Student: The target is a PadR-like family transcriptional regulator from Bacillota, with this sequence: MANSSQLLKGILEGCILKIISRKETYGYELYNSLKLTGFEDLPEGTLYPLLIRLEKNGLLSSVSRNSPFGPKRKYYSLTKLGEEELLEFCASWSKISESVNKVLED

The starting binder is an antibody Fv, numbered sequentially along each chain: VH: QLQLQESGPGLVKPSETLTLTCTVSGGSISSGFPKWVWIRQPPGKGLEWIGHILGGRTENYNPSLKSRVTVSVDTSKNQFSLKLNSVAATDTALYYCARLRRSFGGLAFDIWGQGTLVTVSS VL: QSALTQPASVSGSPGQSITISCTGTSSVDFSDPRVSWYQQHPGKAPELMIYKASTRPSGVSDRFSGSKSGNTASLTISGLQAEDEADYYCSSVDRDGETVFGGGTKLTVL

The two are predicted to dock like this:
Amino acid sequence: MANSSQLLKGILEGCILKIISRKETYGYELYNSLKLTGFEDLPEGTLYPLLIRLEKNGLLSSVSRNSPFGPKRKYYSLTKLGEEELLEFCASWSKISESVNKVLED
Amino acid sequence: QLQLQESGPGLVKPSETLTLTCTVSGGSISSGFPKWVWIRQPPGKGLEWIGHILGGRTENYNPSLKSRVTVSVDTSKNQFSLKLNSVAATDTALYYCARLRRSFGGLAFDIWGQGTLVTVSS
Amino acid sequence: QSALTQPASVSGSPGQSITISCTGTSSVDFSDPRVSWYQQHPGKAPELMIYKASTRPSGVSDRFSGSKSGNTASLTISGLQAEDEADYYCSSVDRDGETVFGGGTKLTVL
């Protein structure tokens, strides 16, 4: 059956794209943003593999540069393809969440 | 079954505007949030992406054509269209409309029109 | 030159296996499973053969298989038949959201 970890993985990629679409973001900043929005039990090591996958899939690009808060960091931004994927995710989520909510209301 | 059919002139004079329409039947053009795509194939040559529209409003175009091309959707007629300005002989091609769908990390042109030949000739 | 490179032609005899390659550039990264393959017979629209690098849609013969290694995708046709003679195109999408087609490969069945 679905467990919360597997259900969460597909959703997390969309959420990552959304957060990064607002501004260029590095990994620890992203992790904190997700926890503050309600992903409180998110293991710290969960995000790095997803970021690598999203970049390899051409949805993110990254640069390394100086951070005001420490050593060089890898900052992520959406590619044009990543922006399109985010739009598709938002549309799909709207439809899926509507359907799931209808089933669960009864 | 969802189907695509191209329509428009087969012959266009140089410097004129080519307008092609793709009619979607057997389903709604708004369903599923796919990309609606125009592709052409000059005689004896390969496939060339012209451009697409996503969600009825987000366009992207081949940079070599971007200054002359527009893709649009008319949901009331269940159609999307290609407008290519200032045509020349090099725009002579077989023009296809197609649907590009996202499937768990993959993209596929799963439905193609039959294609319509457009010849640019004086 | 296309951002996806295919050989211009390949050939094989009936019953053989052949492989058509599709190699990306730095703007098209094949770590991504978005590679798809299309078969086009003369005078016909292209037909989807493989998507997600290795997935066959319903109705496509299991003689067609796809794979990816590094920045090269491959379409393999086993048990080659006369009707496999066609043009074959790979396709993907780059980081600018632009659809890219390979230049096409003409398969001749000898």
């Amino acid at each position: 059956m679905a467990n919360s970890s597997q259900l969460l993985k597909g959703i997390l990629e969309g959420c990552i794209l959304k957060i990064i679409s607002r501004k260029e973001t590095y990994g620890y900043e992203l992790y904190n943003s997700l926890k503050l929005t309600g992903f409180e039990d998110l293991p710290e090591g969960t995000l790095y593999p997803l970021l690598i996958r999203l970049e390899k899939n051409g949805l993110l690009s990254s640069v390394s540069r100086n951070s005001p808060f420490g050593p060089k960091r890898k900052y992520y931004s959406l590619t044009k393809l990543g922006e399109e994927e985010l739009l598709e995710f938002c549309a799909s989520w709207s439809k899926i969440s509507e359907s799931v909510n209808k089933v669960l209301e009864d | 079954q969802l189907q695509l059919q191209e329509s428009g002139p087969g012959l266009v004079k140089p410097s004129e505007t080519l307008t092609l329409t793709c009619t979607v039947s057997g389903g709604s053009i708004s369903s599923g949030f796919p990309k609606w795509v125009w592709i052409r194939q000059p005689p004896g040559k390969g496939l060339e992406w012209i451009g697409h529209i996503l969600g009825g409003r987000t366009e992207n175009y081949n940079p070599s054509l971007k200054s002359r091309v527009t893709v649009s959707v008319d949901t009331s007629k269940n159609q999307f269209s290609l407008k290519l300005n200032s045509v020349a002989a090099t725009d002579t091609a077989l023009y296809y409309c197609a649907r590009l769908r996202r499937s768990f990390g993959g993209l596929a042109f799963d439905i193609w029109g039959q294609g319509t030949l457009v010849t640019v000739s004086s | 030159q296309s951002a996806l490179t295919q050989p211009a032609s390949v050939s094989g005899s009936p019953g053989q296996s052949i492989t058509i390659s599709c190699t990306g550039t730095s703007s098209v990264d094949f770590s991504d499973p978005r590679v798809s393959w299309y078969q086009q017979h003369p005078g016909k629209a292209p037909e989807l053969m493989i998507y997600k690098a290795s997935t066959r849609p319903s109705g496509v013969s299991d003689r067609f298989s796809g794979s990816k290694s590094g920045n090269t995708a491959s379409l393999t046709i086993s048990g080659l038949q006369a009707e496999d003679e066609a043009d074959y195109y790979c396709s993907s999408v780059d980081r600018d959201g632009e659809t890219v087609f390979g230049g096409g490969t003409k398969l001749t069945v000898l």

Tutor: Every structure and every effect on binding here is a computational prediction, not a measurement.

Student: Is heavy-chain F33→V predicted to improve binding, or is it a liability?

Tutor: It's a predicted liability, so the starting design remains the running best. In CDR-H1, F33 rests its ring against L87, E88 and A91 on a target helix. With valine there is no reliable model of the complex, so its contacts are unknown. A short, branched side chain probably can't cover the stretch of helix that the ring spans.

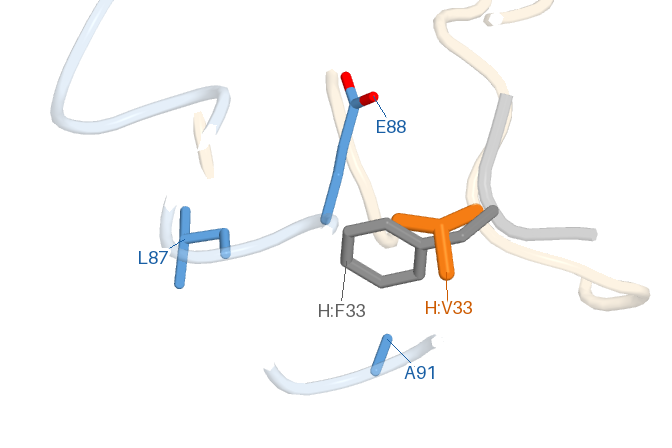
Heavy-chain F33→V, with the old side chain in gray, the new one in orange, and target L87, E88 and A91 in blue. In every panel, a dashed line is a polar contact in that particular model; the text goes by what most predictions agree on, which may be fewer bonds.

Student: Would you expect the antibody to bind better or worse after light-chain D29→V?

Tutor: Better, by the prediction, and this variant becomes the running best. The CDR-L1 aspartate only grazes target K56, whereas valine sits against target N57 and L81. A nonpolar group is easier to bury beside a leucine than a charge is, which may explain the gain. Other light-chain contacts drop away: D32 leaves target N57, R34 loses its hydrogen bond to that residue's backbone, and R95 comes off target T79.

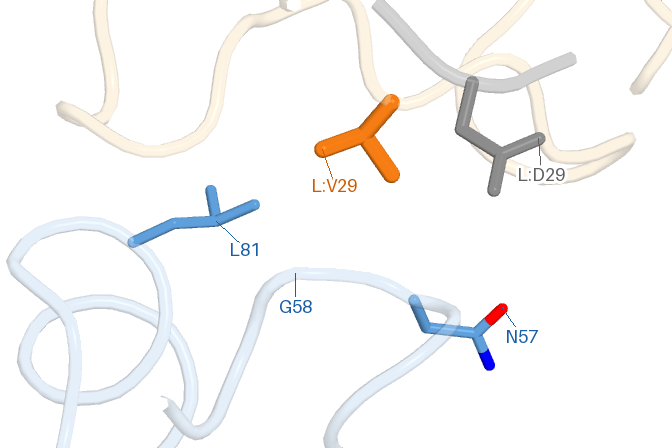
Light-chain D29→V near target N57, G58 and L81, with the old binder laid onto the new pose.

Student: Does light-chain R34→Y impair predicted binding?

Tutor: No, it's computed to improve binding, and it is carried forward. In the running best, this CDR-L1 arginine forms a salt bridge with target E85. Tyrosine hydrogen-bonds to the same glutamate and also leans on target L81. Meanwhile, light-chain R95 regains target T79 and loses a hydrogen bond to the backbone of target E55. My inference is that a ring suits this partly nonpolar spot better than a long, flexible, charged side chain.

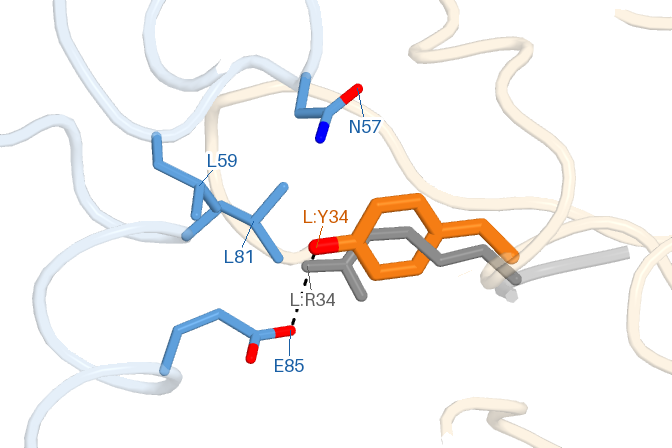
Light-chain R34→Y with target N57, L59, L81 and E85.

Student: Is light-chain R95→S an improvement or a liability?

Tutor: A liability in the prediction, so arginine stays. This CDR-L3 residue lies against target G58 and T79, and its backbone hydrogen-bonds to that of target L81. Serine keeps T79 and pairs with the target backbone at both K80 and L81, but it no longer touches G58. Light-chain Y34 also loses its bond to target E85. Serine may offer too little nonpolar surface to cover these target loop residues.

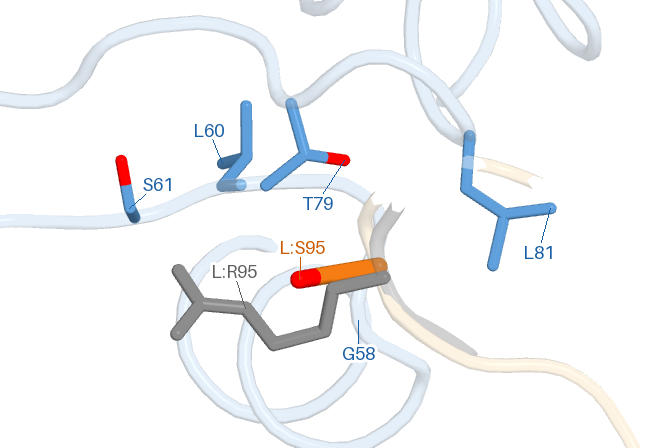
Light-chain R95→S with target G58, L60, S61, T79 and L81.

Student: Would modelled binding be better or worse after light-chain D94→T?

Tutor: Better, as modelled, and the change joins the running best. The contacts don't explain it, since aspartate and threonine at this CDR-L3 position both just brush target L81. Removing a negative charge might help against a site carrying several glutamates, or threonine might favor a useful loop shape, but both ideas are speculation.

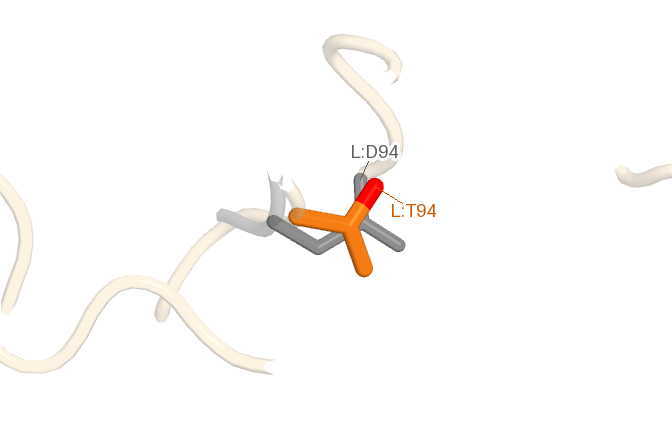
Light-chain D94→T, with no target residue close enough to be drawn.

Student: Is heavy-chain L54→H expected to impair binding?

Tutor: Yes, predicted binding is impaired, and leucine is kept. From CDR-H2, it nestles against target E84, L87 and E88. Histidine touches the same residues and adds a hydrogen bond to E88, but heavy-chain T58 loses contact with target L87. The target's leucine and the carbon stems of its glutamates probably form a patch that suits an aliphatic side chain better than a polar ring.

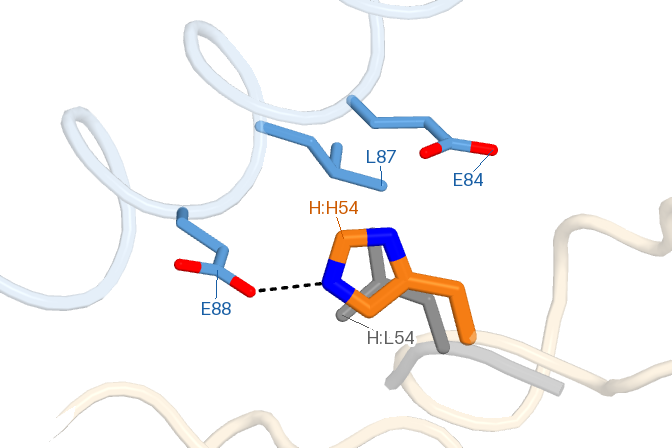
Heavy-chain L54→H with target E84, L87 and E88.

Student: Does heavy-chain K35→H help, or is it a liability?

Tutor: It's a computed liability, so the running best stands. The CDR-H1 lysine lies along target E84 and forms a salt bridge with it, while histidine merely skims target E88. Heavy-chain R102 takes over the packing and salt bridge at E84 but gives up its bridge to E88, and heavy-chain L54 also loses E88. Light-chain R95 gains a hydrogen bond to the backbone of target L60. Since E84 still has a partner, the cost may lie in the contacts lost at E88.

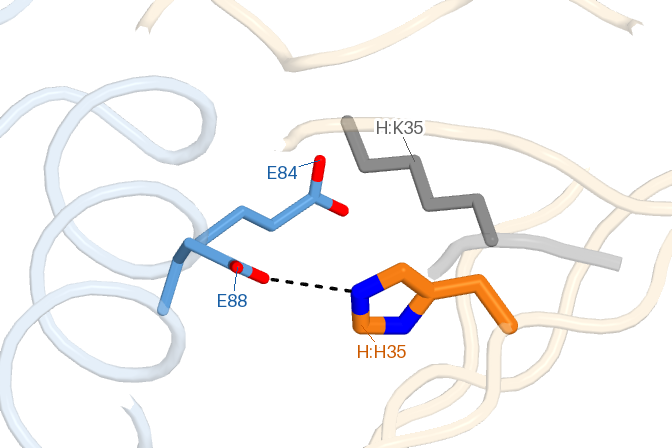
Heavy-chain K35→H with target E84 and E88.

Student: Should we expect better or worse binding after light-chain S31→Y?

Tutor: Neither, it's expected to be similar, and serine stays. In CDR-L1, serine touches target N57 and hydrogen-bonds to it; tyrosine keeps the contact without the bond. Elsewhere, heavy-chain N60 meets target K80, light-chain Y34 shifts its packing from target N57 to E85, and light-chain R95 bonds to the backbone of target L60. These shifts may cancel, or the serine's bond may be worth little.

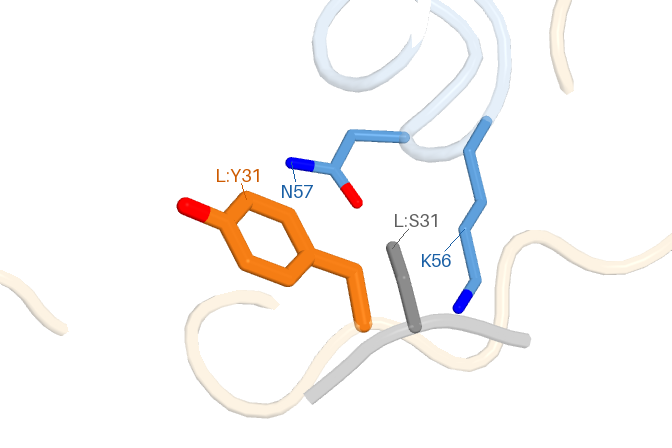
Light-chain S31→Y with target K56 and N57.

Student: Does light-chain R95→V impair modelled binding?

Tutor: No; predicted binding is left intact, though without a gain the change isn't kept. Like arginine, valine covers target G58 and T79 and pairs with the target backbone at K80 and L81. It also adds a backbone hydrogen bond with T79. So the positive charge looks dispensable here. Valine and arginine both reach G58 and serine doesn't, which suggests that the side chain's job is packing.

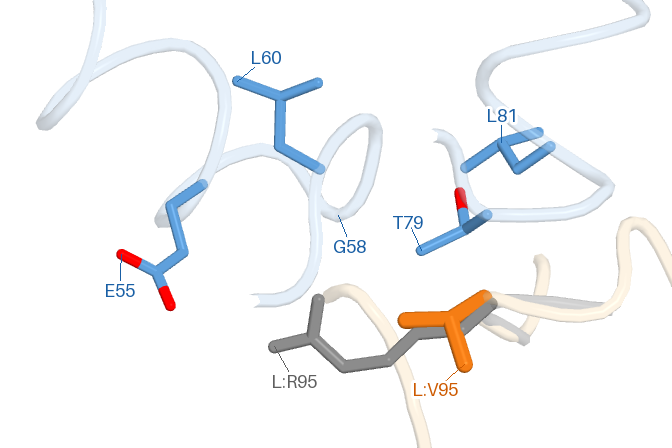
Light-chain R95→V with target E55, G58, L60, T79 and L81.

Student: Is light-chain G97→A a benefit or a liability?

Tutor: It improves computed binding and enters the running best. This CDR-L3 glycine hardly reaches target L81 and E84, whereas alanine settles against target K80, L81 and E84. The added methyl group plausibly fills a small gap against the helix. Alanine also restricts the backbone more than glycine does, which could steady the loop.

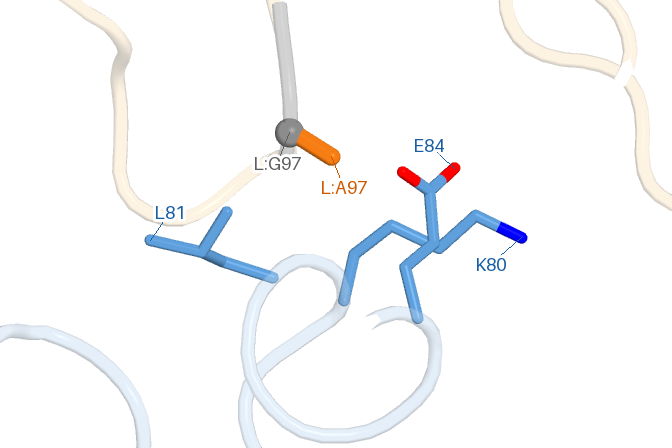
Light-chain G97→A with target K80, L81 and E84.

Student: At the same position, would predicted binding be better or worse after light-chain A97→Q?

Tutor: Far worse, according to the prediction, so alanine stays. Glutamine still contacts target K80, L81 and E84 and adds a hydrogen bond to E84, while heavy-chain K35 loses its packing against that glutamate. Those differences alone hardly account for so large a drop. I infer that the space fits a methyl group, and that a long polar side chain crowds it.

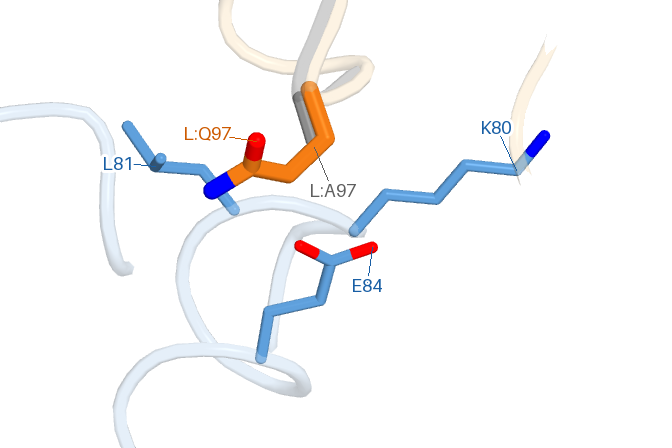
Light-chain A97→Q with target K80, L81 and E84.

Student: Is light-chain Y34→H predicted to impair binding?

Tutor: No; modelled binding is about the same, and tyrosine remains. At this point tyrosine rests on target N57 and L81 and hydrogen-bonds to target E85. Histidine trades all of that for a hydrogen bond to the N57 backbone, so tyrosine's particular contacts don't seem essential. What these two share, and arginine lacks, is a largely uncharged aromatic ring.

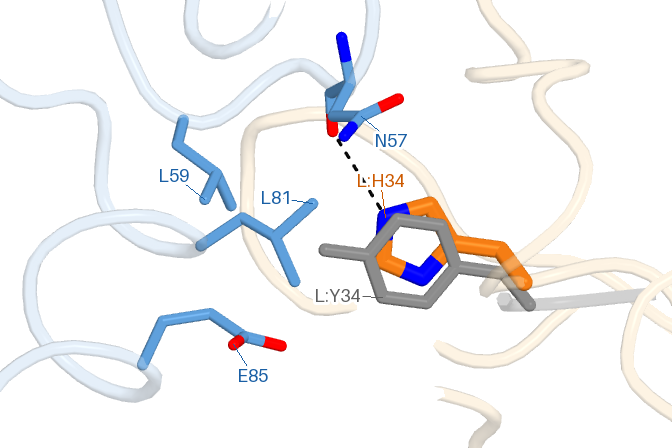
Light-chain Y34→H with target N57, L59, L81 and E85.

Student: Does heavy-chain F33→Y improve the design, or is it a liability?

Tutor: Neither; it's predicted to be neutral, and phenylalanine is kept. Both rings lie across target L87, E88 and A91, and the added hydroxyl finds no hydrogen-bonding partner on the target. Together with the valine variant, this suggests that the broad aromatic surface is what matters.

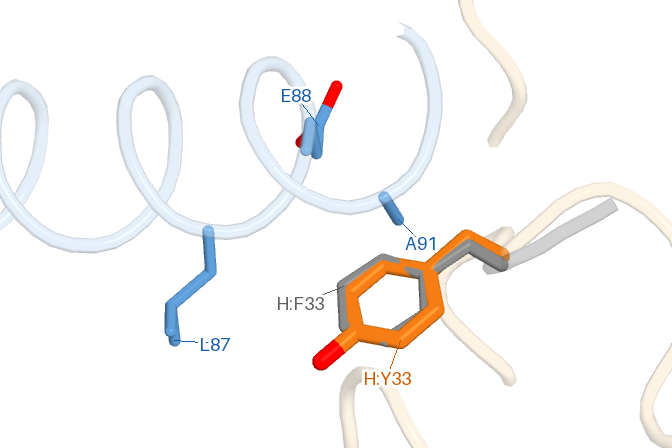
Heavy-chain F33→Y with target L87, E88 and A91.

Student: Would you expect better or worse binding after heavy-chain K35→T?

Tutor: Neither, the prediction is similar, so lysine stays. Threonine gives up the packing and salt bridge at target E84 and has no consistent target contact of its own. Heavy-chain R102 again supplies both interactions at E84, and heavy-chain F104 now touches target L59. Unlike the histidine variant, this one preserves the contacts of heavy-chain L54 and R102 with target E88. Lysine therefore seems replaceable if both glutamates stay engaged.

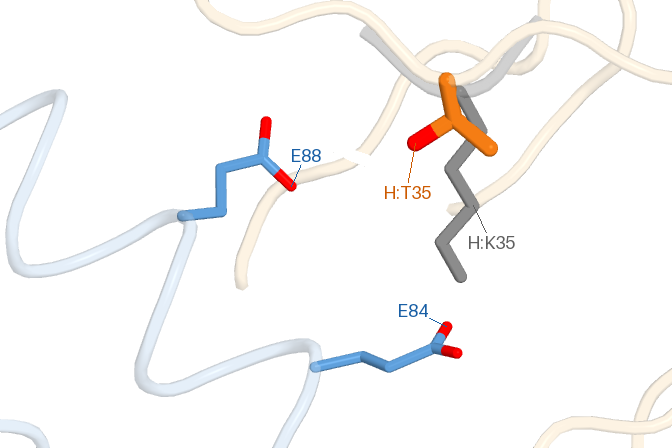
Heavy-chain K35→T with target E84 and E88.

Student: Does light-chain S31→I impair computed binding?

Tutor: No; binding is predicted to hold at about the same level, and the running best is unchanged. Isoleucine keeps serine's contact with target N57 but can't make its hydrogen bond, and heavy-chain K35 loses its packing against target E84. As with tyrosine here, the bond to N57 appears to be optional.

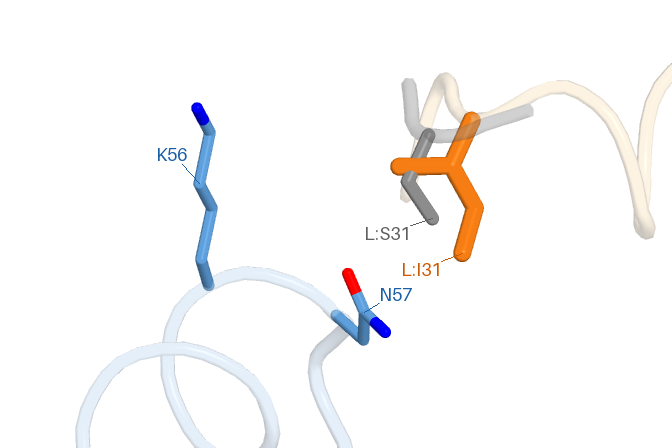
Light-chain S31→I with target K56 and N57.

Student: Which design comes out best overall?

Tutor: The one carrying light-chain D29→V/R34→Y/D94→T/G97→A, with the heavy chain unchanged. It is predicted to bind far better than the start, and its interface is modelled with confidence. Its sequence is: VH: QLQLQESGPGLVKPSETLTLTCTVSGGSISSGFPKWVWIRQPPGKGLEWIGHILGGRTENYNPSLKSRVTVSVDTSKNQFSLKLNSVAATDTALYYCARLRRSFGGLAFDIWGQGTLVTVSS VL: QSALTQPASVSGSPGQSITISCTGTSSVVFSDPYVSWYQQHPGKAPELMIYKASTRPSGVSDRFSGSKSGNTASLTISGLQAEDEADYYCSSVTRDAETVFGGGTKLTVL

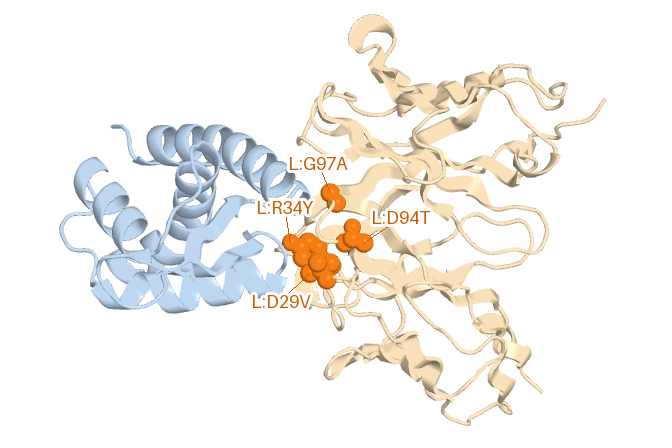
The whole final complex, with the target in pale blue, the binder in pale orange, and the side chains that differ from the start as orange spheres.

Student: So what does this target want from a binder?

Tutor: The predictions favor close packing along the target helix from K80 to A91, with partners for its glutamates. On the heavy chain, that means an aromatic ring at 33 and leucine at 54 over target L87 and E88. Heavy-chain K35 and H52 engage target E84, and heavy-chain R102 bridges to target E85 and E88, though no variant tests H52 or R102 directly.

On the light chain, they favor surrounding target L81 with valine at 29, a ring at 34 and a small alanine at 97, along with threonine over aspartate at 94. Light-chain 95 pairs with the target backbone and seems to need enough side chain to reach target G58, as arginine and valine do. Light-chain 31 tolerates quite different residues.

The predictions argue against shrinking heavy-chain 33 to valine or light-chain 95 to serine, against histidine at heavy-chain 35 or 54, and most strongly against glutamine at light-chain 97. An extra hydrogen bond to one of the target's glutamates doesn't appear to make up for a poorer fit.